# Mutating a nanobody against a SiaC family protein

The target was a SiaC family regulatory phosphoprotein domain-containing protein from Bacteroidota.

Target sequence, possibly a single domain: MEPLRIKSAIDTPEVSFDPGTLRFCISGISHPENAKEFYTKLLVWLDEFFEKNQDKQAEPITLDLNFRYINSTSYKYLREVLRKLTVFHKKGFNIQIVWQYQVEDEDLLEEGQILLSLPDIKLNHQFISYE

Starting nanobody, numbered sequentially along the chain: QVQLVESGGGSVQAGGSLRLSCAASGKTSSIGALGWFRQAPGKEREGVAALLTDNGFTYYADSVKGRFTVSLDNAKNTVYLQMNSLKPEDTALYYCAASTRPGVVSLSKKLYDYWGQGTQVTVSA

Predicted structure:
């Protein structure tokens, strides 16, 4: 299965979902003109990945989220990504979320804390601050 | 509030092993993260390894991945740093640090409010 690679642009984040390493990364600024179109690419890729990998790996699948900014529409679709991962977690996939933020950006930390505490999101997660 | 006391430092030949200990006392139930930092002469203090107390998640600097393991004994309120395959560049003063922030781990010293005195590790060729 081919990796999902999307280069960053002015209003869209970089995406690197690598099925070989089990490291799925989204980083940068998310303010797309069409958030549905952008995030649907991620959702479709994830459906294919989990369909083709039903023998559940022992190694964790890590979604690494390193936003500098995320608008409300992108936040909505990110929640859909996390709901999809929650479905597969309940099916026995070993999934963890890493939310990275600059140590001074308390608002971004709070956004991650709220999102990952929502009742429809049941995923192991950690917050990592960096300078 | 929280006191941290490191031990286990010393001198070892390259390729050897050491295990550092950090005993936490005081309001230890308030600790959300524990970390190990090091400072070599003339260098900035850098994060080496850290651990979340609520779920045991560990996070390592790239320079020590696969060689160092951080662990916690909750019964003793003691965090350990097992250092294997030691190299001369691991020579430093090693510090234990604690944060009261729940659910957040970091190799950034800015997260940590409580610090131990440090224990010296010297690795000779």
């Amino acid at each position: 299965m081919e990796p999902l690679r999307i280069k960053s642009a002015i209003d869209t984040p970089e995406v690197s979902f690598d099925p070989g390493t089990l490291r799925f990364c989204i980083s940068g600024i998310s303010h797309p003109e069409n958030a549905k179109e952008f995030y649907t690419k991620l959702l479709v890729w994830l459906d294919e990945f989990f369909e083709k990998n039903q023998d559940k790996q022992a190694e964790p699948i890590t979604l690494d989220l390193n936003f500098r900014y995320i608008n409300s529409t992108s936040y909505k679709y990110l929640r859909e990504v996390l709901r999809k991962l929650t479905v597969f977690h309940k099916k026995g996939f070993n999934i963890q979320i890493v939310w990275q933020y600059q140590v001074e950006d308390e608002d971004l930390l709070e956004e991650g804390q709220i999102l990952l505490s929502l009742p429809d999101i049941k995923l192991n997660h950690q917050f990592i601050s960096y300078e | 509030q929280v006191q941290l006391v490191e031990s286990g430092g010393g001198s070892v030949q390259a390729g050897g092993s050491l295990r550092l200990s950090c005993a936490a006392s005081g309001k230890t139930s308030s600790i959300g993260a524990l970390g190990w930092f090091r400072q070599a002469p003339g260098k900035e203090r850098e994060g080496v390894a850290a651990l979340l107390t609520d779920n045991g998640f560990t996070y390592y600097a790239d320079s020590v991945k696969g060689r160092f393991t951080v662990s916690l004994d909750n019964a003793k309120n003691t965090v350990y740093l097992q250092m294997n395959s030691l190299k001369p560049e691991d020579t430093a003063l090693y510090y234990c640090a604690a944060s009261t922030r729940p659910g957040v781990v970091s190799l950034s010293k800015k997260l940590y409010d409580y610090w131990g005195q440090g224990t010296q590790v010297t690795v000779s060729a």

All structures and binding outcomes here came from computation, not measurement.

## Candidate 1: L52->I

The binder's L52, in CDR2, only grazed target Q126. With isoleucine there, predicted affinity rose sharply, and the mutation was kept. I52 also grazed Q126, while binder R101 gained packing against target L109. Beta branching may have adjusted the neighbouring loops, but the contacts hardly explained so large a gain.

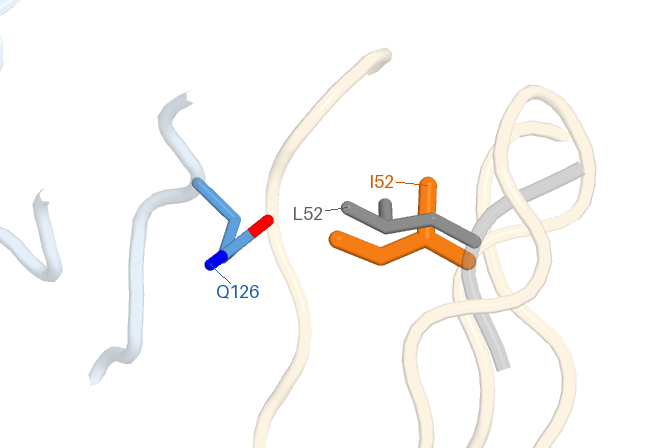
L52->I beside target Q126, with the old side chain gray, the new one orange and target residues blue. Only one of the repeated predictions is pictured each time, with dashes for its possible hydrogen bonds; the text counts only contacts that most of the models share.

## Candidate 2: L107->F

In CDR3, L107 made marginal contact with target S129. The phenylalanine candidate badly underperformed the best design so far in silico. No reliable binding pose emerged; perhaps the ring disturbed the loop's own packing.

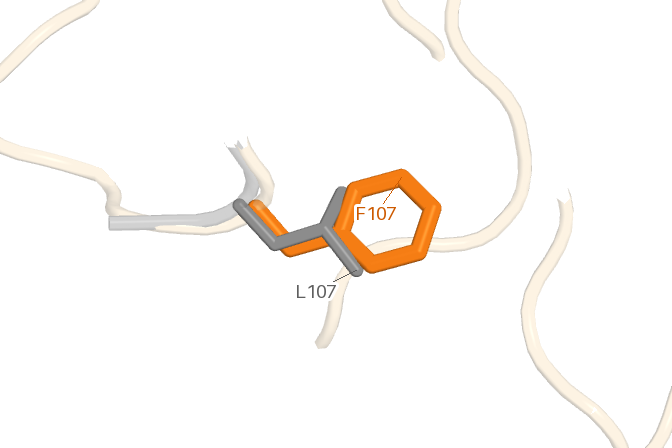
L107->F, with no target residue near enough to draw.

## Candidate 3: S108->P

CDR3's S108 hydrogen-bonded to target E131 and lay against it. Proline was predicted to destabilize the complex severely, and the binder's placement became uncertain. Lacking both a hydroxyl and a backbone NH, proline probably could not replace that bond, and may have distorted the loop.

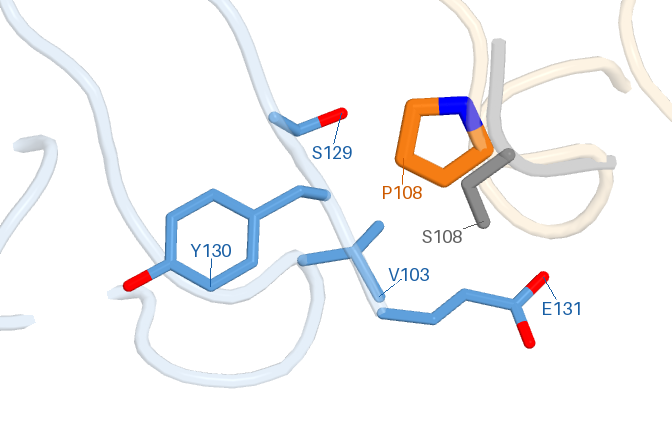
S108->P overlaid on the earlier pose, near target V103, S129, Y130 and E131.

## Candidate 4: V105->Y

V105 of CDR3 paired its backbone with target F127 and S129, as in a beta sheet, and packed against I128. The modelled interaction became much weaker with tyrosine. No dependable pose was found, suggesting that a large ring fitted poorly beside this strand.

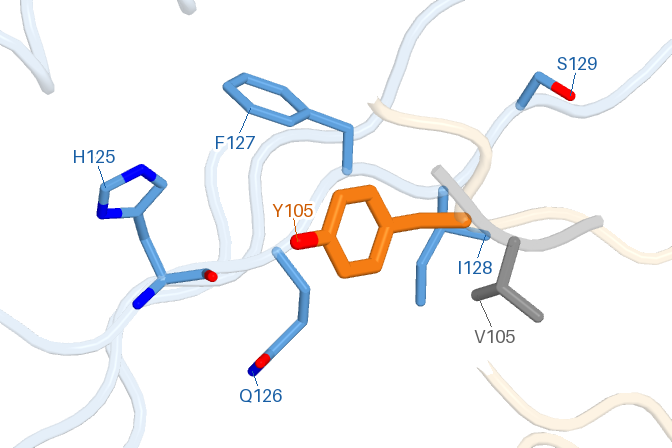
V105->Y superimposed on the earlier pose, along target H125 to S129.

## Candidate 5: G103->R

CDR3's G103 formed a backbone-to-backbone hydrogen bond with target F127. The predicted effect of arginine was positive, making this the best design so far. R103 retained that bond, packed against F127 and hydrogen-bonded to the backbone of target H125. Its long side chain probably added grip without upsetting the strand pairing.

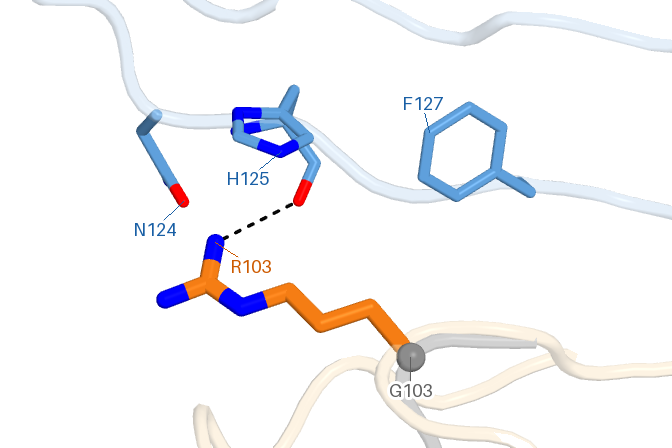
G103->R with target N124, H125 and F127.

## Candidate 6: F57->Q

The ring of F57, in CDR2, rested on target Q126 and I128. Predicted affinity fell steeply with glutamine, and the complex could not be modelled convincingly. A flexible, polar side chain was presumably a poor substitute for a broad nonpolar face.

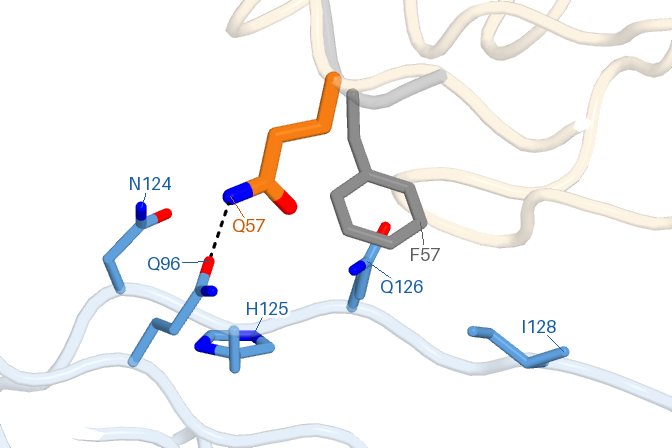
F57->Q near target Q96, Q126 and I128.

## Candidate 7: Y59->N and R103->I

CDR2's Y59 packed against target I128, while binder R103 engaged target H125 and F127. Together, the mutations made the modelled interaction far weaker, leaving no trustworthy pose. Asparagine offers less packing surface, and isoleucine's side chain cannot hydrogen-bond, so either or both could have been responsible.

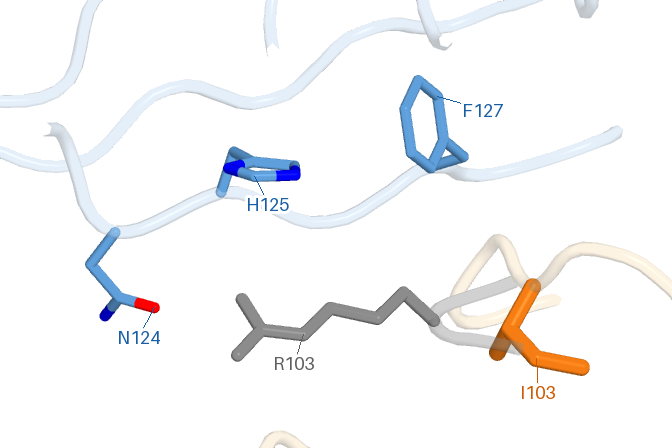
R103->I overlaid on the earlier pose, beside target N124, H125 and F127.

## Candidate 8: S106->D

S106 in CDR3 lay against target S129, making two hydrogen bonds to it, one to its backbone. Aspartate had a strongly negative predicted effect. D106 kept the other contacts but lost the backbone bond, and a new bond from binder N55 to target N124 did not compensate. Serine's hydroxyl can donate a hydrogen bond and a carboxylate cannot, which may explain the loss.

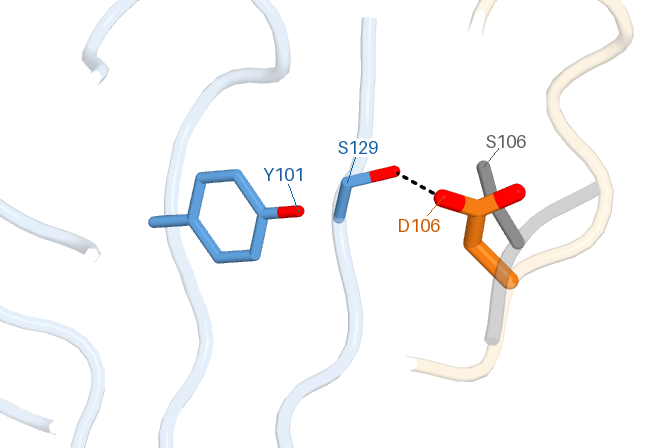
S106->D with target Y101 and S129.

## Candidate 9: K110->F

CDR3's K110 formed a salt bridge with target E104 and packed against V103 and E131. Phenylalanine was predicted to destabilize the complex greatly. The pose became unreliable, plausibly because this acidic patch had lost its positive partner.

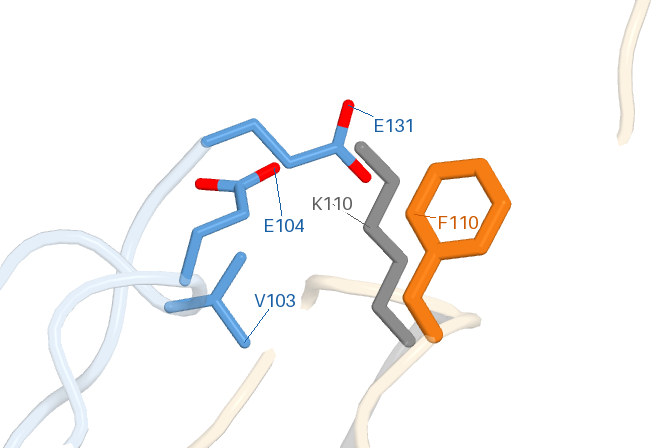
K110->F laid over the earlier pose, near target V103, E104 and E131.

## Candidate 10: Y59->I and R101->K

Binder Y59 leaned on target I128, and CDR3's R101 formed a salt bridge with E106 in a target helix. This candidate outperformed the best design so far in silico, and both mutations were carried forward. K101 preserved the bridge, while I59 only brushed I128. The contacts did not explain the gain, and neither mutation could be credited alone.

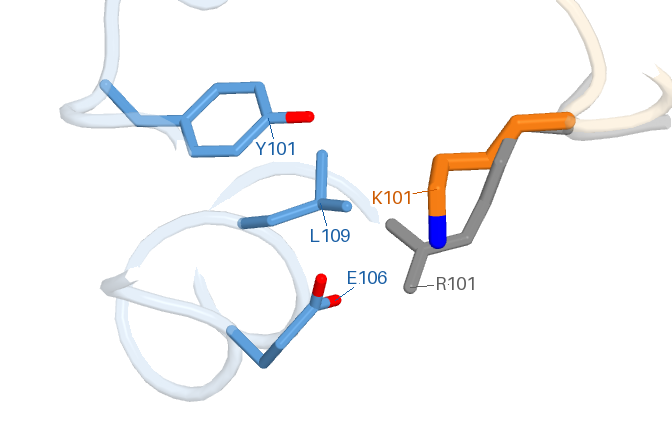
R101->K beside target Y101, E106 and L109.

## Candidate 11: T100->G

T100 in CDR3 had no persistent contact with the target. Predicted affinity stayed about level with glycine, so threonine was retained. G100 made no lasting contact either, suggesting that this side chain contributed little.

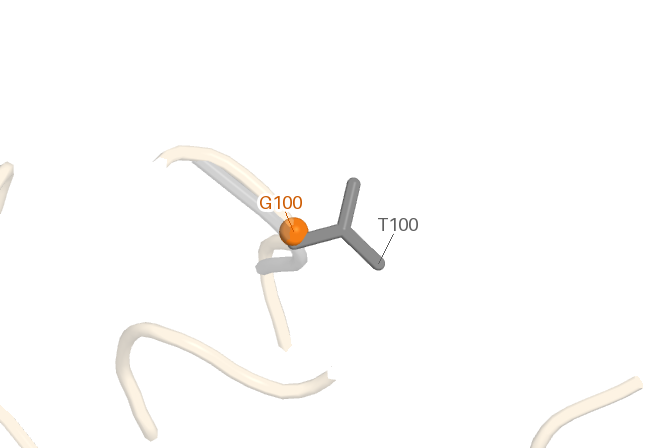
T100->G, with no target residue within drawing range.

## Candidate 12: F57->Y

Binder F57 now covered target V98 as well as Q126 and I128. Tyrosine left the modelled interaction essentially unchanged and was not adopted. Y57 held Q126 and I128, though not V98. The shared aromatic ring appeared to supply what mattered.

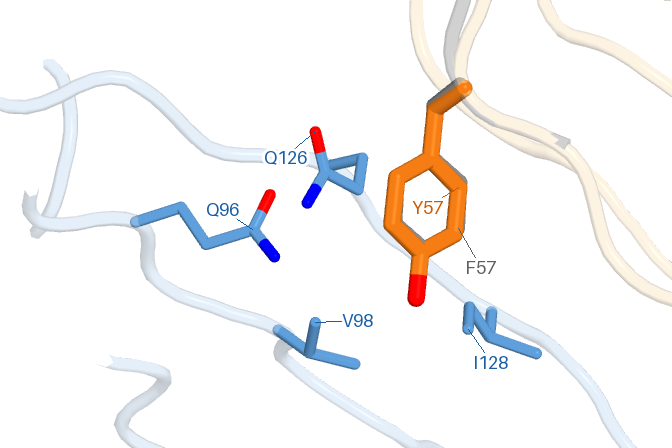
F57->Y with target Q96, V98, Q126 and I128.

## Candidate 13: T58->P and K101->I

CDR2's T58 made no consistent target contact, whereas binder K101 bridged to target E106. Predicted affinity fell for the pair. P58 remained out of steady contact, and I101 merely skimmed target Q113. The missing salt bridge was a likely cause, although proline could also have strained CDR2.

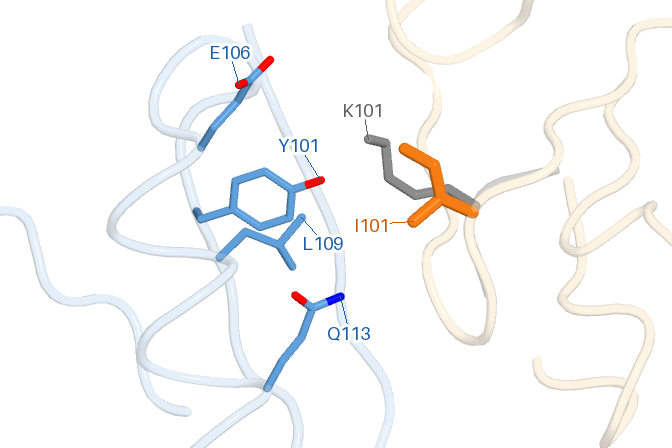
K101->I near target Y101, E106, L109 and Q113.

## Candidate 14: F57->N

Binder F57 spanned target V98, Q126 and I128. With asparagine, the candidate underperformed in silico by a wide margin. N57 touched and hydrogen-bonded to Q126 but lost both hydrophobic partners, and binder N55 lost its own bond to Q126. As with glutamine, an amide seemed unable to replace the ring.

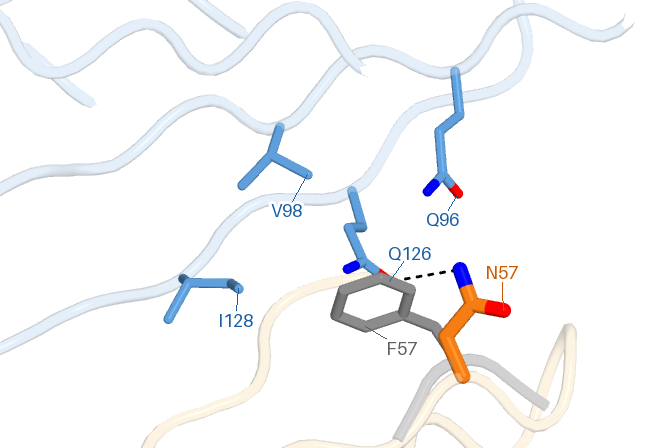
F57->N beside target Q96, V98, Q126 and I128.

## Candidate 15: R103->K and V105->Y

Binder R103 bonded to the backbones of target H125 and F127, and binder V105 to those of F127 and S129. The combined predicted effect was heavily negative. Strand pairing survived, and K103 packed on F127 but lost the H125 bond. Y105 pressed against target Q126 and I128, while binder N55 lost Q126 and F57 lost V98 and I128. Tyrosine, already costly alone, may have crowded CDR2 away; lysine's share remained unknown.

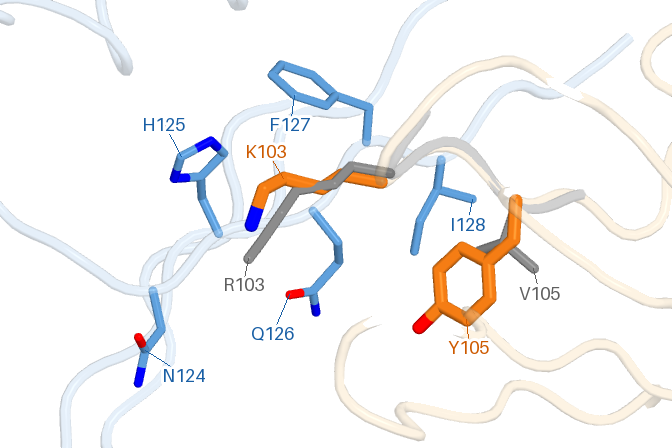
R103->K and V105->Y along target N124 to I128.

## Candidate 16: N55->D

N55 in CDR2 hydrogen-bonded to target Q126. The modelled interaction weakened greatly with aspartate. D55 still bonded to Q126, but binder F57 lost contact with target V98. The added charge may have shifted the loop, though the contacts accounted poorly for such a drop.

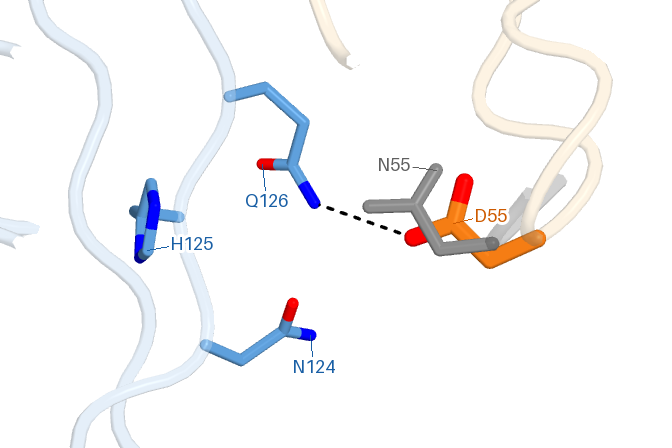
N55->D with target N124, H125 and Q126.

## What the target wants from a binder

Candidate 10 was the best overall, carrying L52->I, Y59->I, R101->K and G103->R. It had a confidently modelled interface and far outperformed the starting nanobody in silico.

Final sequence: QVQLVESGGGSVQAGGSLRLSCAASGKTSSIGALGWFRQAPGKEREGVAALITDNGFTIYADSVKGRFTVSLDNAKNTVYLQMNSLKPEDTALYYCAASTKPRVVSLSKKLYDYWGQGTQVTVSA

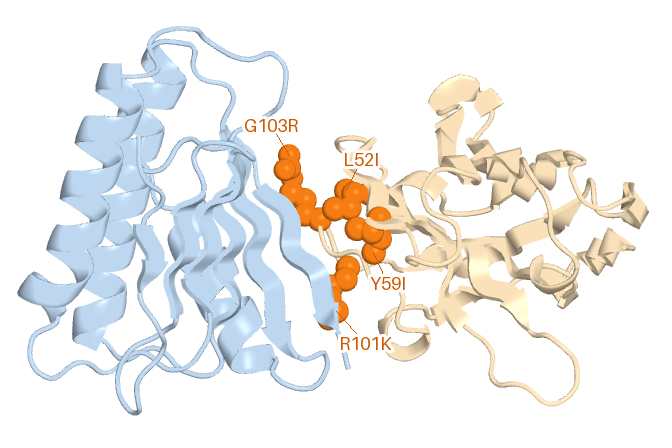
The final complex, with the target pale blue, the binder pale orange and mutated side chains as orange spheres.

The predictions favored a CDR3 that paired its backbone with target F127 and S129 through binder positions 103 and 105. Arginine at 103 also reached target H125, and compact valine suited 105. Between them, binder V104 packed against target Y101 and F127, although it was never varied.

Polar anchors flanked this pairing. The models favored serines at binder 106 and 108 for hydrogen bonds to target S129 and E131, lysine at 110 facing target E104 and E131, and probably a positive charge at 101 facing target E106.

In CDR2, they favored isoleucine at 52 and neutral asparagine at 55, both beside target Q126, and an aromatic ring at 57 over the target's Q126 and I128 patch. Position 59 tolerated isoleucine, at least alongside K101.

The predictions argued against aromatic replacements at binder 105, 107 or 110, aspartate at 55 or 106, proline at 108, and amide side chains at 57.